Minibinder design against a Bacillales universal stress protein

Target sequence: MYKHILIPIDGSEQAGKALENAIGLARALSADVRLTVLHVNPALTLNEPVIGMDLEQALEEEGKHILEPAAVKLRAAGFAFDTLTADGDPAAVIVRTAKDADADLIVMGTRGVGIVSELLLGSVSHGVVQHAHCPVLLVK

Starting binder sequence: MKKFYPIKFNKNGIELAYVPPVDDDDDDDDDNRYVFPFDEDGDVLLAVKYKGKAMIAVDIDDDYAYFEELEN

Predicted complex (target, then binder):
């Protein structure tokens, strides 16, 4: 039984569907499931110089706009949750965050075109599936 | 397509597949089991690692979940 679900979001429709599916799964499990919603700011990597406070501040504000609707949904659903932002390569950050938080499921969006071997994943979801320590639930 | 894991359905018309962890030698079934919704239309897909390979659940029946390898 899952105890801690990590949900990466980026403002896309697929990320929104992933959040709705994670909420539905948590309800079906009849357990106190902890949810963590994560947004990764890919423009602030360790190899990029910080140029101007306006760029960093703009990325912080974008993260808040992405996380706020998710927080509203989770409060309305009545689940305990945290929201997080982090900087770096999204796939690496998602995998590291899941491991550090001891998440036992990642629920995230994908670009799949079916259930046959020709499923098309975005680069982030592909990297997460290849490196995660726990199962990944992919939502189209 | 290969069979990997037995499946149980125990939620009010929602098909829940039951999958043990890939690298776990323990038979402690309460802490080492995964339960996921299976969607015949492919809108929700479970991915796990099995013997170093990423595997996607593509079908279920009353006894098994069926996985295919995710190609690079």
């Amino acid at each position: 039984m899952y105890k801690h679900i990590l949900i990466p979001i980026d403002g896309s429709e697929q990320a929104g569907k992933a959040l709705e599916n994670a909420i539905g799964l948590a309800r079906a499990l009849s357990a106190d499931v902890r949810l963590t919603v994560l947004h990764v700011n890919p423009a602030l990597t360790l190899n990029e110089p910080v140029i101007g406070m306006d760029l960093e501040q703009a990325l912080e504000e974008e993260g808040k706009h992405i996380l706020e609707p998710a927080a509203v949904k989770l409060r309305a659903a009545g689940f305990a949750f945290d929201t997080l932002t982090a900087d770096g390569d999204p796939a690496a950050v998602i995998v590291r965050t899941a491991k550090d938080a001891d998440a036992d499921l990642i629920v995230m969006g994908t670009r799949g075109v079916g259930i046959v071997s020709e499923l098309l994943l975005g680069s982030v979801s592909h990297g997460v599936v290849q490196h995660a320590h726990c199962p990944v639930l992919l939502v189209k | 397509m290969k069979k990997f894991y037995p499946i149980k359905f125990n939620k009010n018309g929602i098909e829940l597949a039951y999958v043990p962890p890939v690298d776990d030698d323990d038979d402690d079934d309460d802490d080492n089991r995964y339960v996921f919704p299976f969607d015949e239309d492919g809108d929700v897909l479970l991915a796990v690692k099995y013997k170093g390979k990423a595997m996607i659940a593509v079908d279920i029946d009353d006894d098994y979940a069926y996985f295919e390898e995710l190609e690079n």

The site on this universal stress protein centers on the strand V136 to V139, flanked by helix residues L25, A28 and L29 and by H126, V129 and Q130. The binder's fourth strand pairs with it through backbone hydrogen bonds. All structures and binding effects here are computed rather than measured, and may be mistaken. Substitutions always refer to the binder, and each candidate is made from and compared with the running best, initially the starting binder.

The first candidate combines Y34R, L45Q, A47E and A54E. Y34 touches target Y2 and P135, L45 and A47 pair with target L138 and V136, and A47 and A54 meet target V129. The predicted effect is strongly negative. No reliable binding mode emerges, perhaps because polar groups now face a largely nonpolar surface.

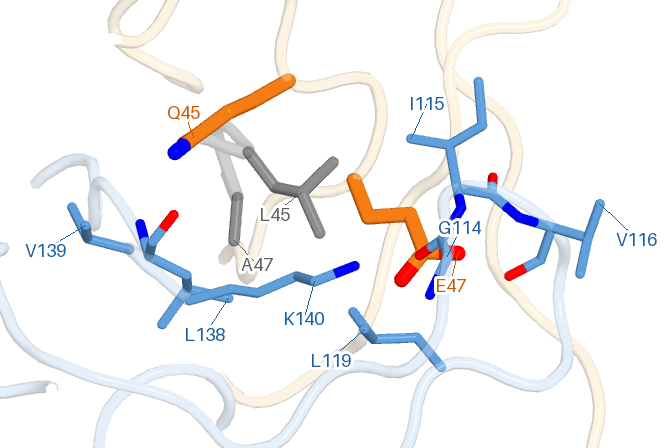
A47E and L45Q laid onto the earlier pose near target L119, L138 and K140, with old side chains gray, new ones orange and target residues blue. Dashes in these pictures mark polar contacts in a single prediction; some don't hold up in repeat predictions, and the text doesn't count them.

Next come D43Q and V44F. D43 shares a backbone hydrogen bond with target K140, and V44 rests against target L137. Predicted affinity is essentially unchanged, so the starting binder stays. Q43 keeps the bond, which needs no particular side chain, while F44 also reaches target N21 and V139 without evident benefit.

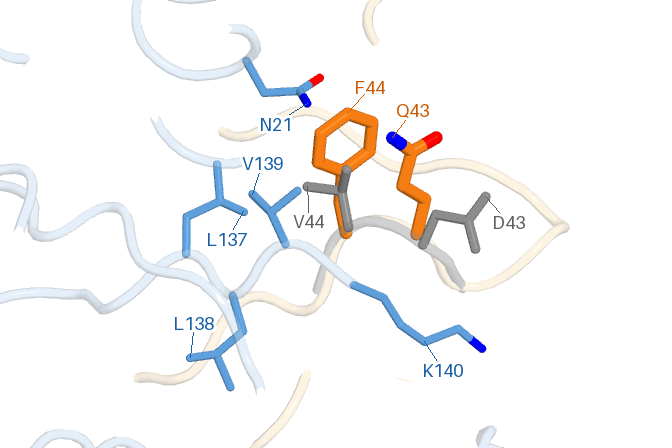
V44F and D43Q beside target N21, L137, V139 and K140.

V35L, A47V and L70W enlarge residues that touch target L29, V129 and the L121/H126/V129 patch, respectively. This candidate is expected to reduce affinity. Its placement is uncertain, and crowding around target V129 is one possible cause.

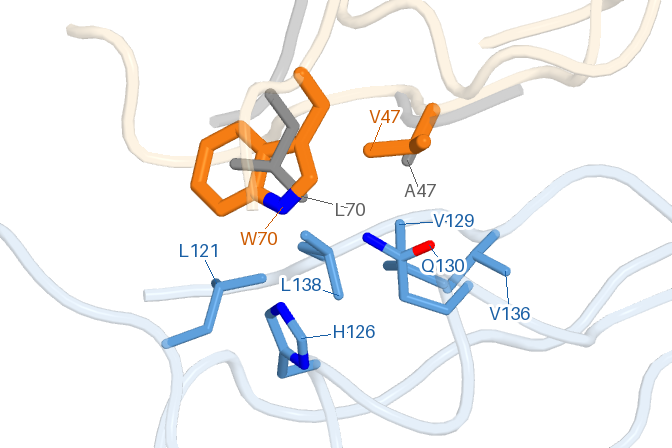
A47V and L70W near target L121, H126, V129 and V136.

D43Y, L45Y and A47I alter the residues paired with target K140, L138 and V136. A large loss of affinity is predicted. The complex cannot be modelled reliably; bulkier side chains may keep the strands apart.

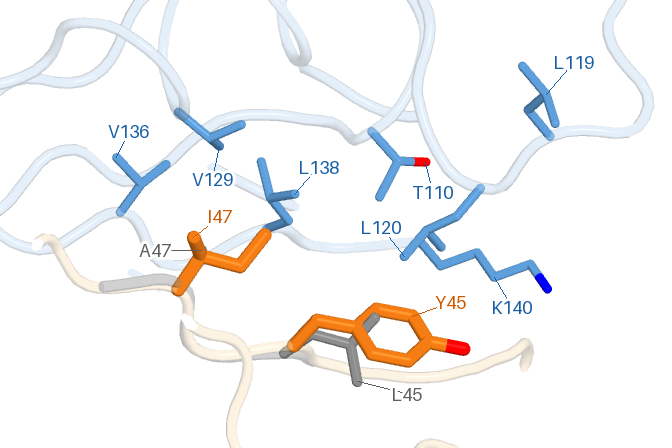
L45Y and A47I near target L119, V129, V136 and L138.

Another candidate joins D43F and L45I, on the same pairing edge, with A54I, facing target V129 and Q130, and E68K, which replaces a residue with no lasting contact. The predicted effect is sharply negative. With no dependable pose, the cause cannot be assigned.

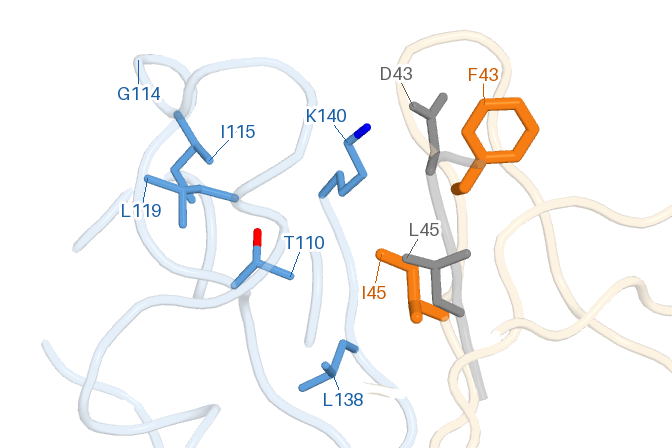
L45I and D43F near target L119, L138 and K140.

K2I, K11L, I14L and Y34F follow. Binder K2 has no stable contact, K11 touches target A28, I14 grazes it, and Y34 meets target Y2 and P135. The predicted effect is positive, and this becomes the running best. L11 now covers target A28 and L29, and L14 covers target L25 and A28, while I2 and F34 make no steady contact. Leucines matching this nonpolar helix face are the likeliest explanation, though no substitution is tested alone.

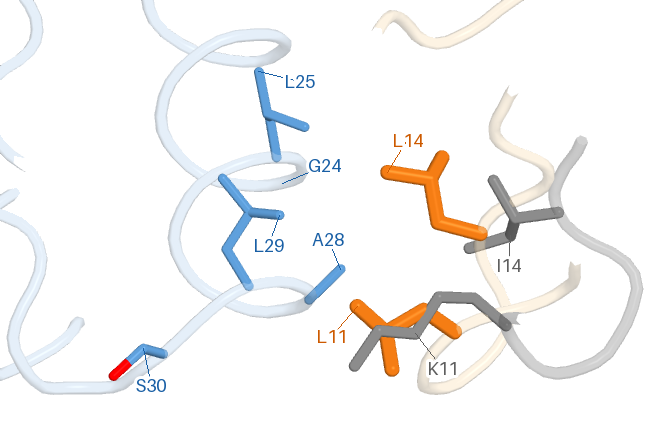
K11L and I14L beside target L25, A28 and L29.

G42W and L45I replace residues whose backbones bond to target K140 and L138, respectively. Affinity is expected to fall. Both bonds survive and I45 gains contact with target K140, but binder L11 loses target L29 and binder N12 loses its packing against target A28. Despite gains at binder F36 and A54, the shift may cost useful helix contact.

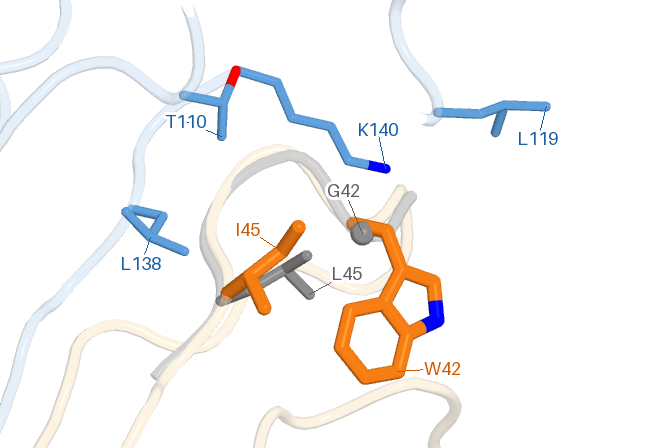
L45I and G42W near target L119, L138 and K140.

The next candidate carries G42R, L46V, I56V and E68D. G42 bonds to target K140, L46 touches target L137, I56 touches target L119, and E68 brushes target S117. The predicted effect is strongly negative. No clear pose remains; the shorter valines may leave gaps, or position 42 may need glycine's flexibility.

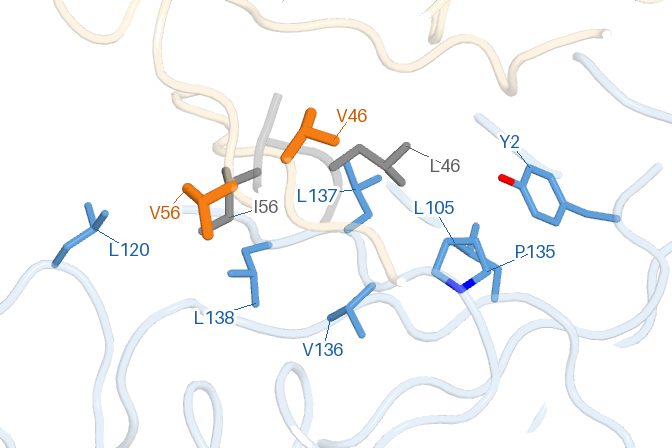
L46V and I56V near target L120, P135, L137 and L138.

P37E, D43S and E68M change residues lying against target L137, bonded to target K140 and skimming target S117, respectively. They are expected to reduce affinity greatly. The binder finds no settled position, plausibly because glutamate brings a charge to a leucine surface.

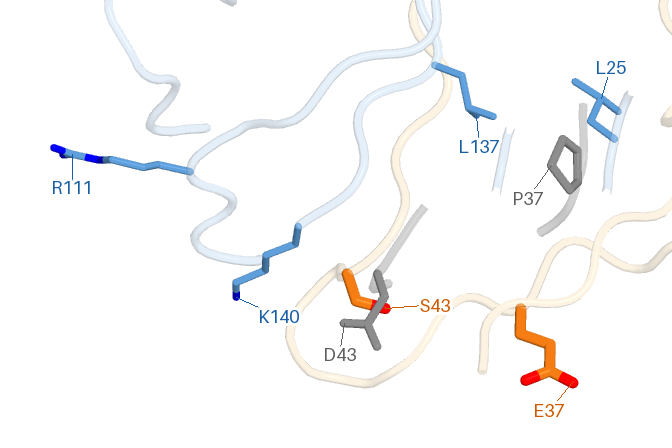
D43S and P37E near target L25, L137 and K140.

L14S and V44Y act on the contacts with target L25 and A28 and with target L137, respectively. Predicted affinity drops steeply, and the pose is unresolved. Since phenylalanine was tolerated at 44, losing L14's nonpolar bulk is the likelier cause, although tyrosine's hydroxyl could contribute.

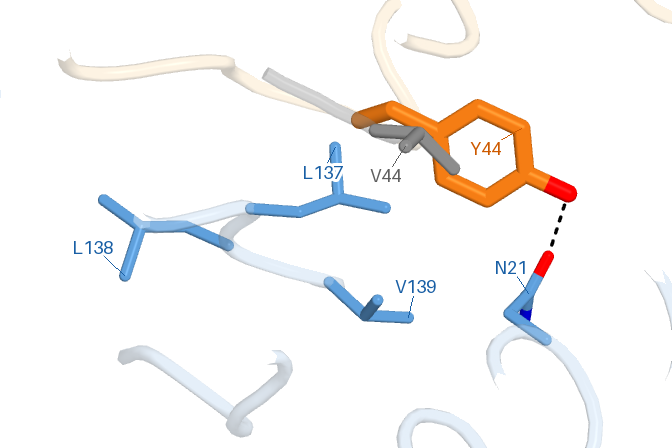
V44Y near target N21, L137 and V139.

In L45V, V48L and E68N, the old residues pair with target L138, touch target P135 and graze target S117, respectively. The predicted effect is heavily negative. V45 keeps the pairing and binder A54 gains contact with target Q130, but L48 and N68 hold no steady contact. These modest changes do not fully explain so large a drop.

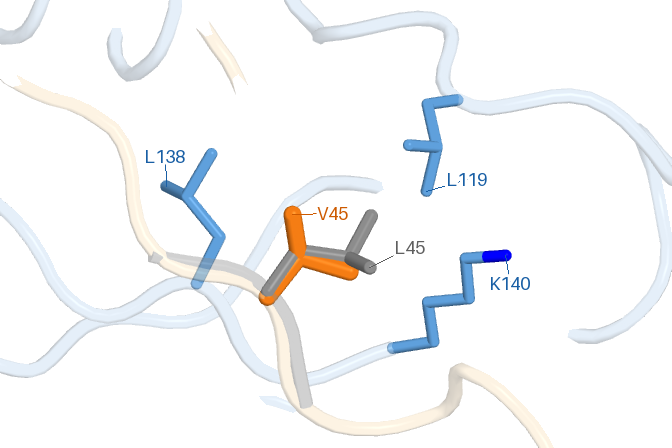
L45V near target L119, L138 and K140.

E68Q and L70K replace a marginal contact with target S117 and a leucine nestled against target L121, H126 and V129. The pair is expected to reduce affinity substantially. No trustworthy complex results, possibly because lysine's charge suits that mostly nonpolar patch poorly.

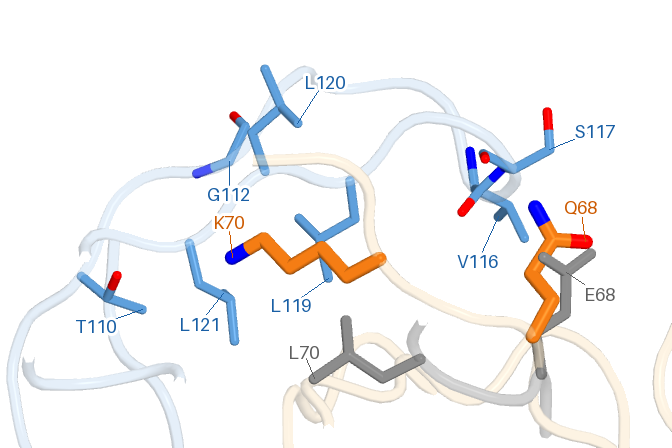
L70K and E68Q laid onto the earlier pose near target S117, L119 and L121.

Then come N12D, P37I and N72D. N12 hydrogen-bonds to the backbone of target A28, P37 touches target L137, and N72 bonds to target Q130. The predicted effect is very negative. I37 adds target L25, but both hydrogen bonds vanish, binder L14 leaves the helix and binder L11 loses target L29. Aspartate lacks asparagine's donor group, which may undo the anchor at target A28.

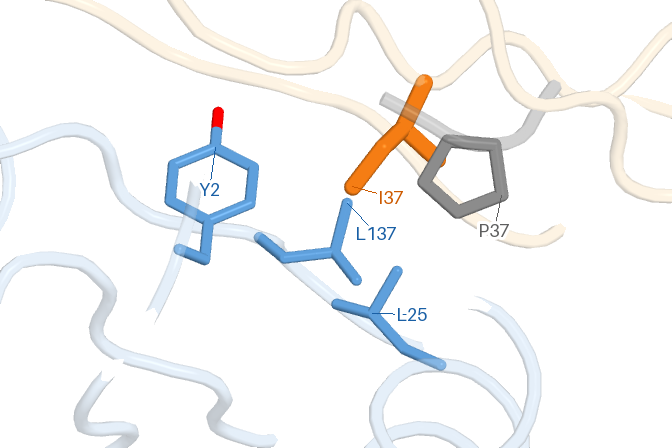
P37I beside target Y2, L25 and L137.

D43R, A47F and E68D change the residues at target K140, at target V129 and V136, and near target S117, respectively. Much weaker binding is predicted. The pose is undetermined, consistent with a ring being too large for position 47.

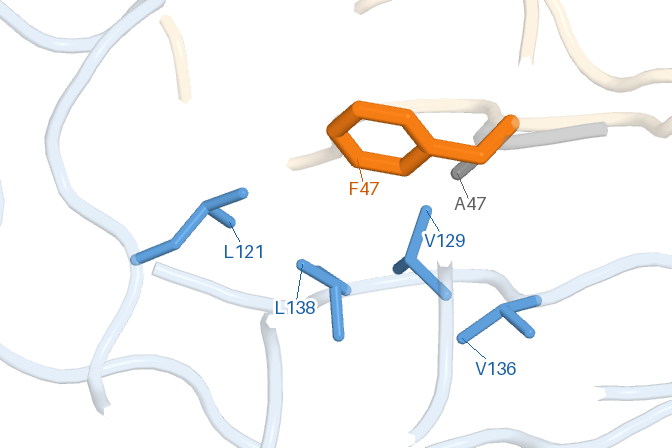
A47F near target L121, V129, V136 and L138.

L11E, L16A, A47R and A54K come next. L11 covers target A28 and L29, L16 brushes target L25, A47 lies against target V129, and A54 skims target V129 and Q130. The predicted effect is severely negative. No convincing pose is found, probably because charges land on nonpolar surfaces on both sides of the target strand.

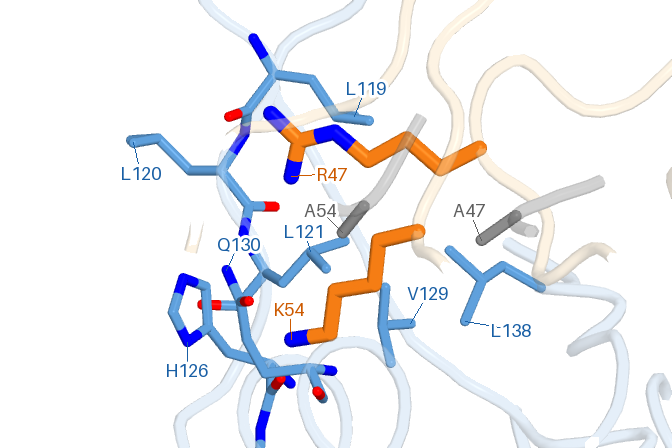
A47R and A54K laid onto the earlier pose near target L121, H126, V129 and Q130.

F9L and V44P replace residues touching target M1 and L137, respectively. Affinity is expected to decline sharply. The binder has no well-defined placement; proline lacks a backbone NH and may distort the pairing strand.

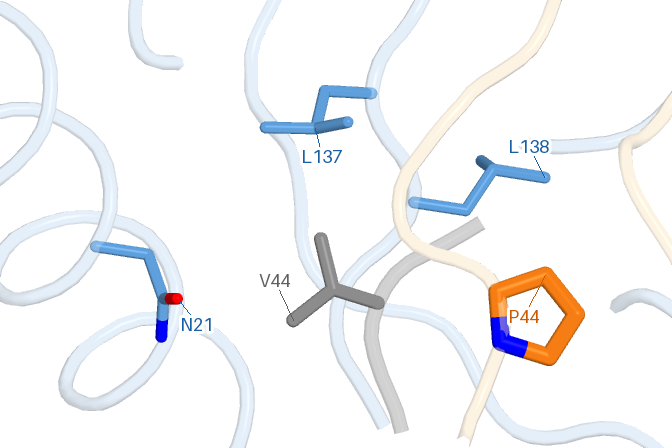
V44P laid onto the earlier pose near target N21, L137 and L138.

Another candidate carries P6V, M55Y and E71P. P6 and M55 have no lasting target contact, while E71's backbone bonds to target H126. It is expected to enhance affinity and becomes the running best. P71 bonds through its backbone to both target H126 and Q130, whereas V6 and Y55 stay out of the interface. Proline may stiffen this loop, and the other substitutions may steady the binder's sheet.

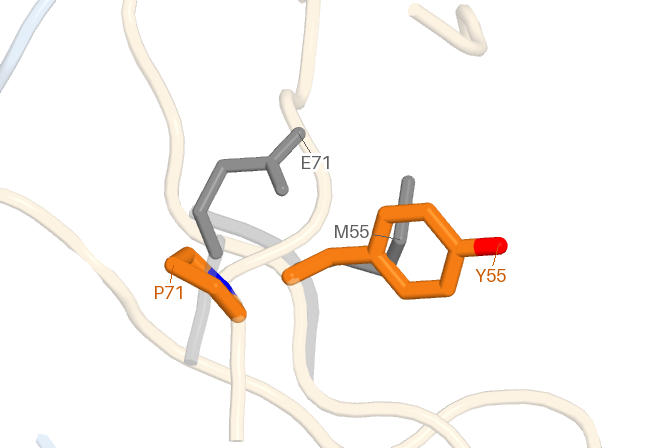
E71P and M55Y, with no target residue close enough to be drawn.

P20S and A57L change strand residues without steady target contacts. The predicted effect is positive, and both are kept. Neither new residue engages the target. Binder F34 gains target P135, while binder L46, V48 and K49 lose packing against target L137, P135 and Q130, respectively. The contacts do not explain the gain, which may come from the binder's own fold.

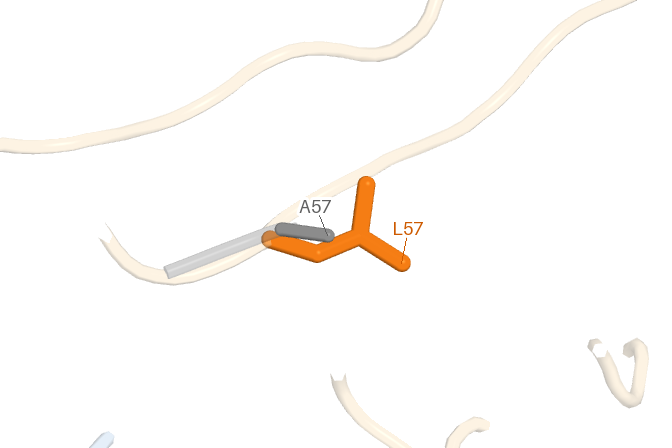
A57L, with no target residue close enough to be drawn.

This last candidate is the best overall, with a confidently modelled interface and much better predicted binding than the start. It carries K2I, P6V, K11L, I14L, P20S, Y34F, M55Y, A57L and E71P.

Final binder sequence: MIKFYVIKFNLNGLELAYVSPVDDDDDDDDDNRFVFPFDEDGDVLLAVKYKGKAYILVDIDDDYAYFEELPN

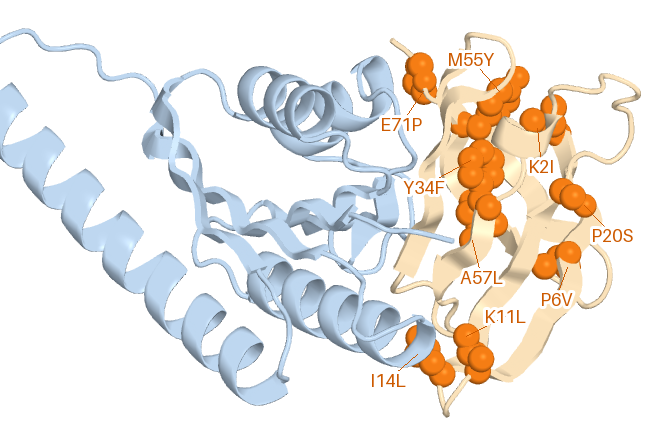
The final complex, with the target pale blue, the binder pale orange and side chains that differ from the start as orange spheres.

The predictions favor a binder that pairs its backbone at 43, 45 and 47 with target K140, L138 and V136. Leucine at 45 and a small alanine at 47 are the safest choices, since every candidate replacing either fares worse, though always alongside other substitutions. Glutamine at 43 and phenylalanine at 44 are tolerated together.

Around that strand, the predictions favor nonpolar cover: leucines at binder 11 and 14 for target L25, A28 and L29; binder F36, P37 and V44 for target L137; and binder I56 and L70 for target L121. Polar anchors come from binder N12 to target A28 and from the backbone of binder L70 and P71 to target Q130, with P71 also holding target H126. They disfavor charges on the nonpolar patches, extra bulk at 47 or 54, proline within the pairing strand, and added contacts that come at the expense of the grip on target L25, A28 and L29.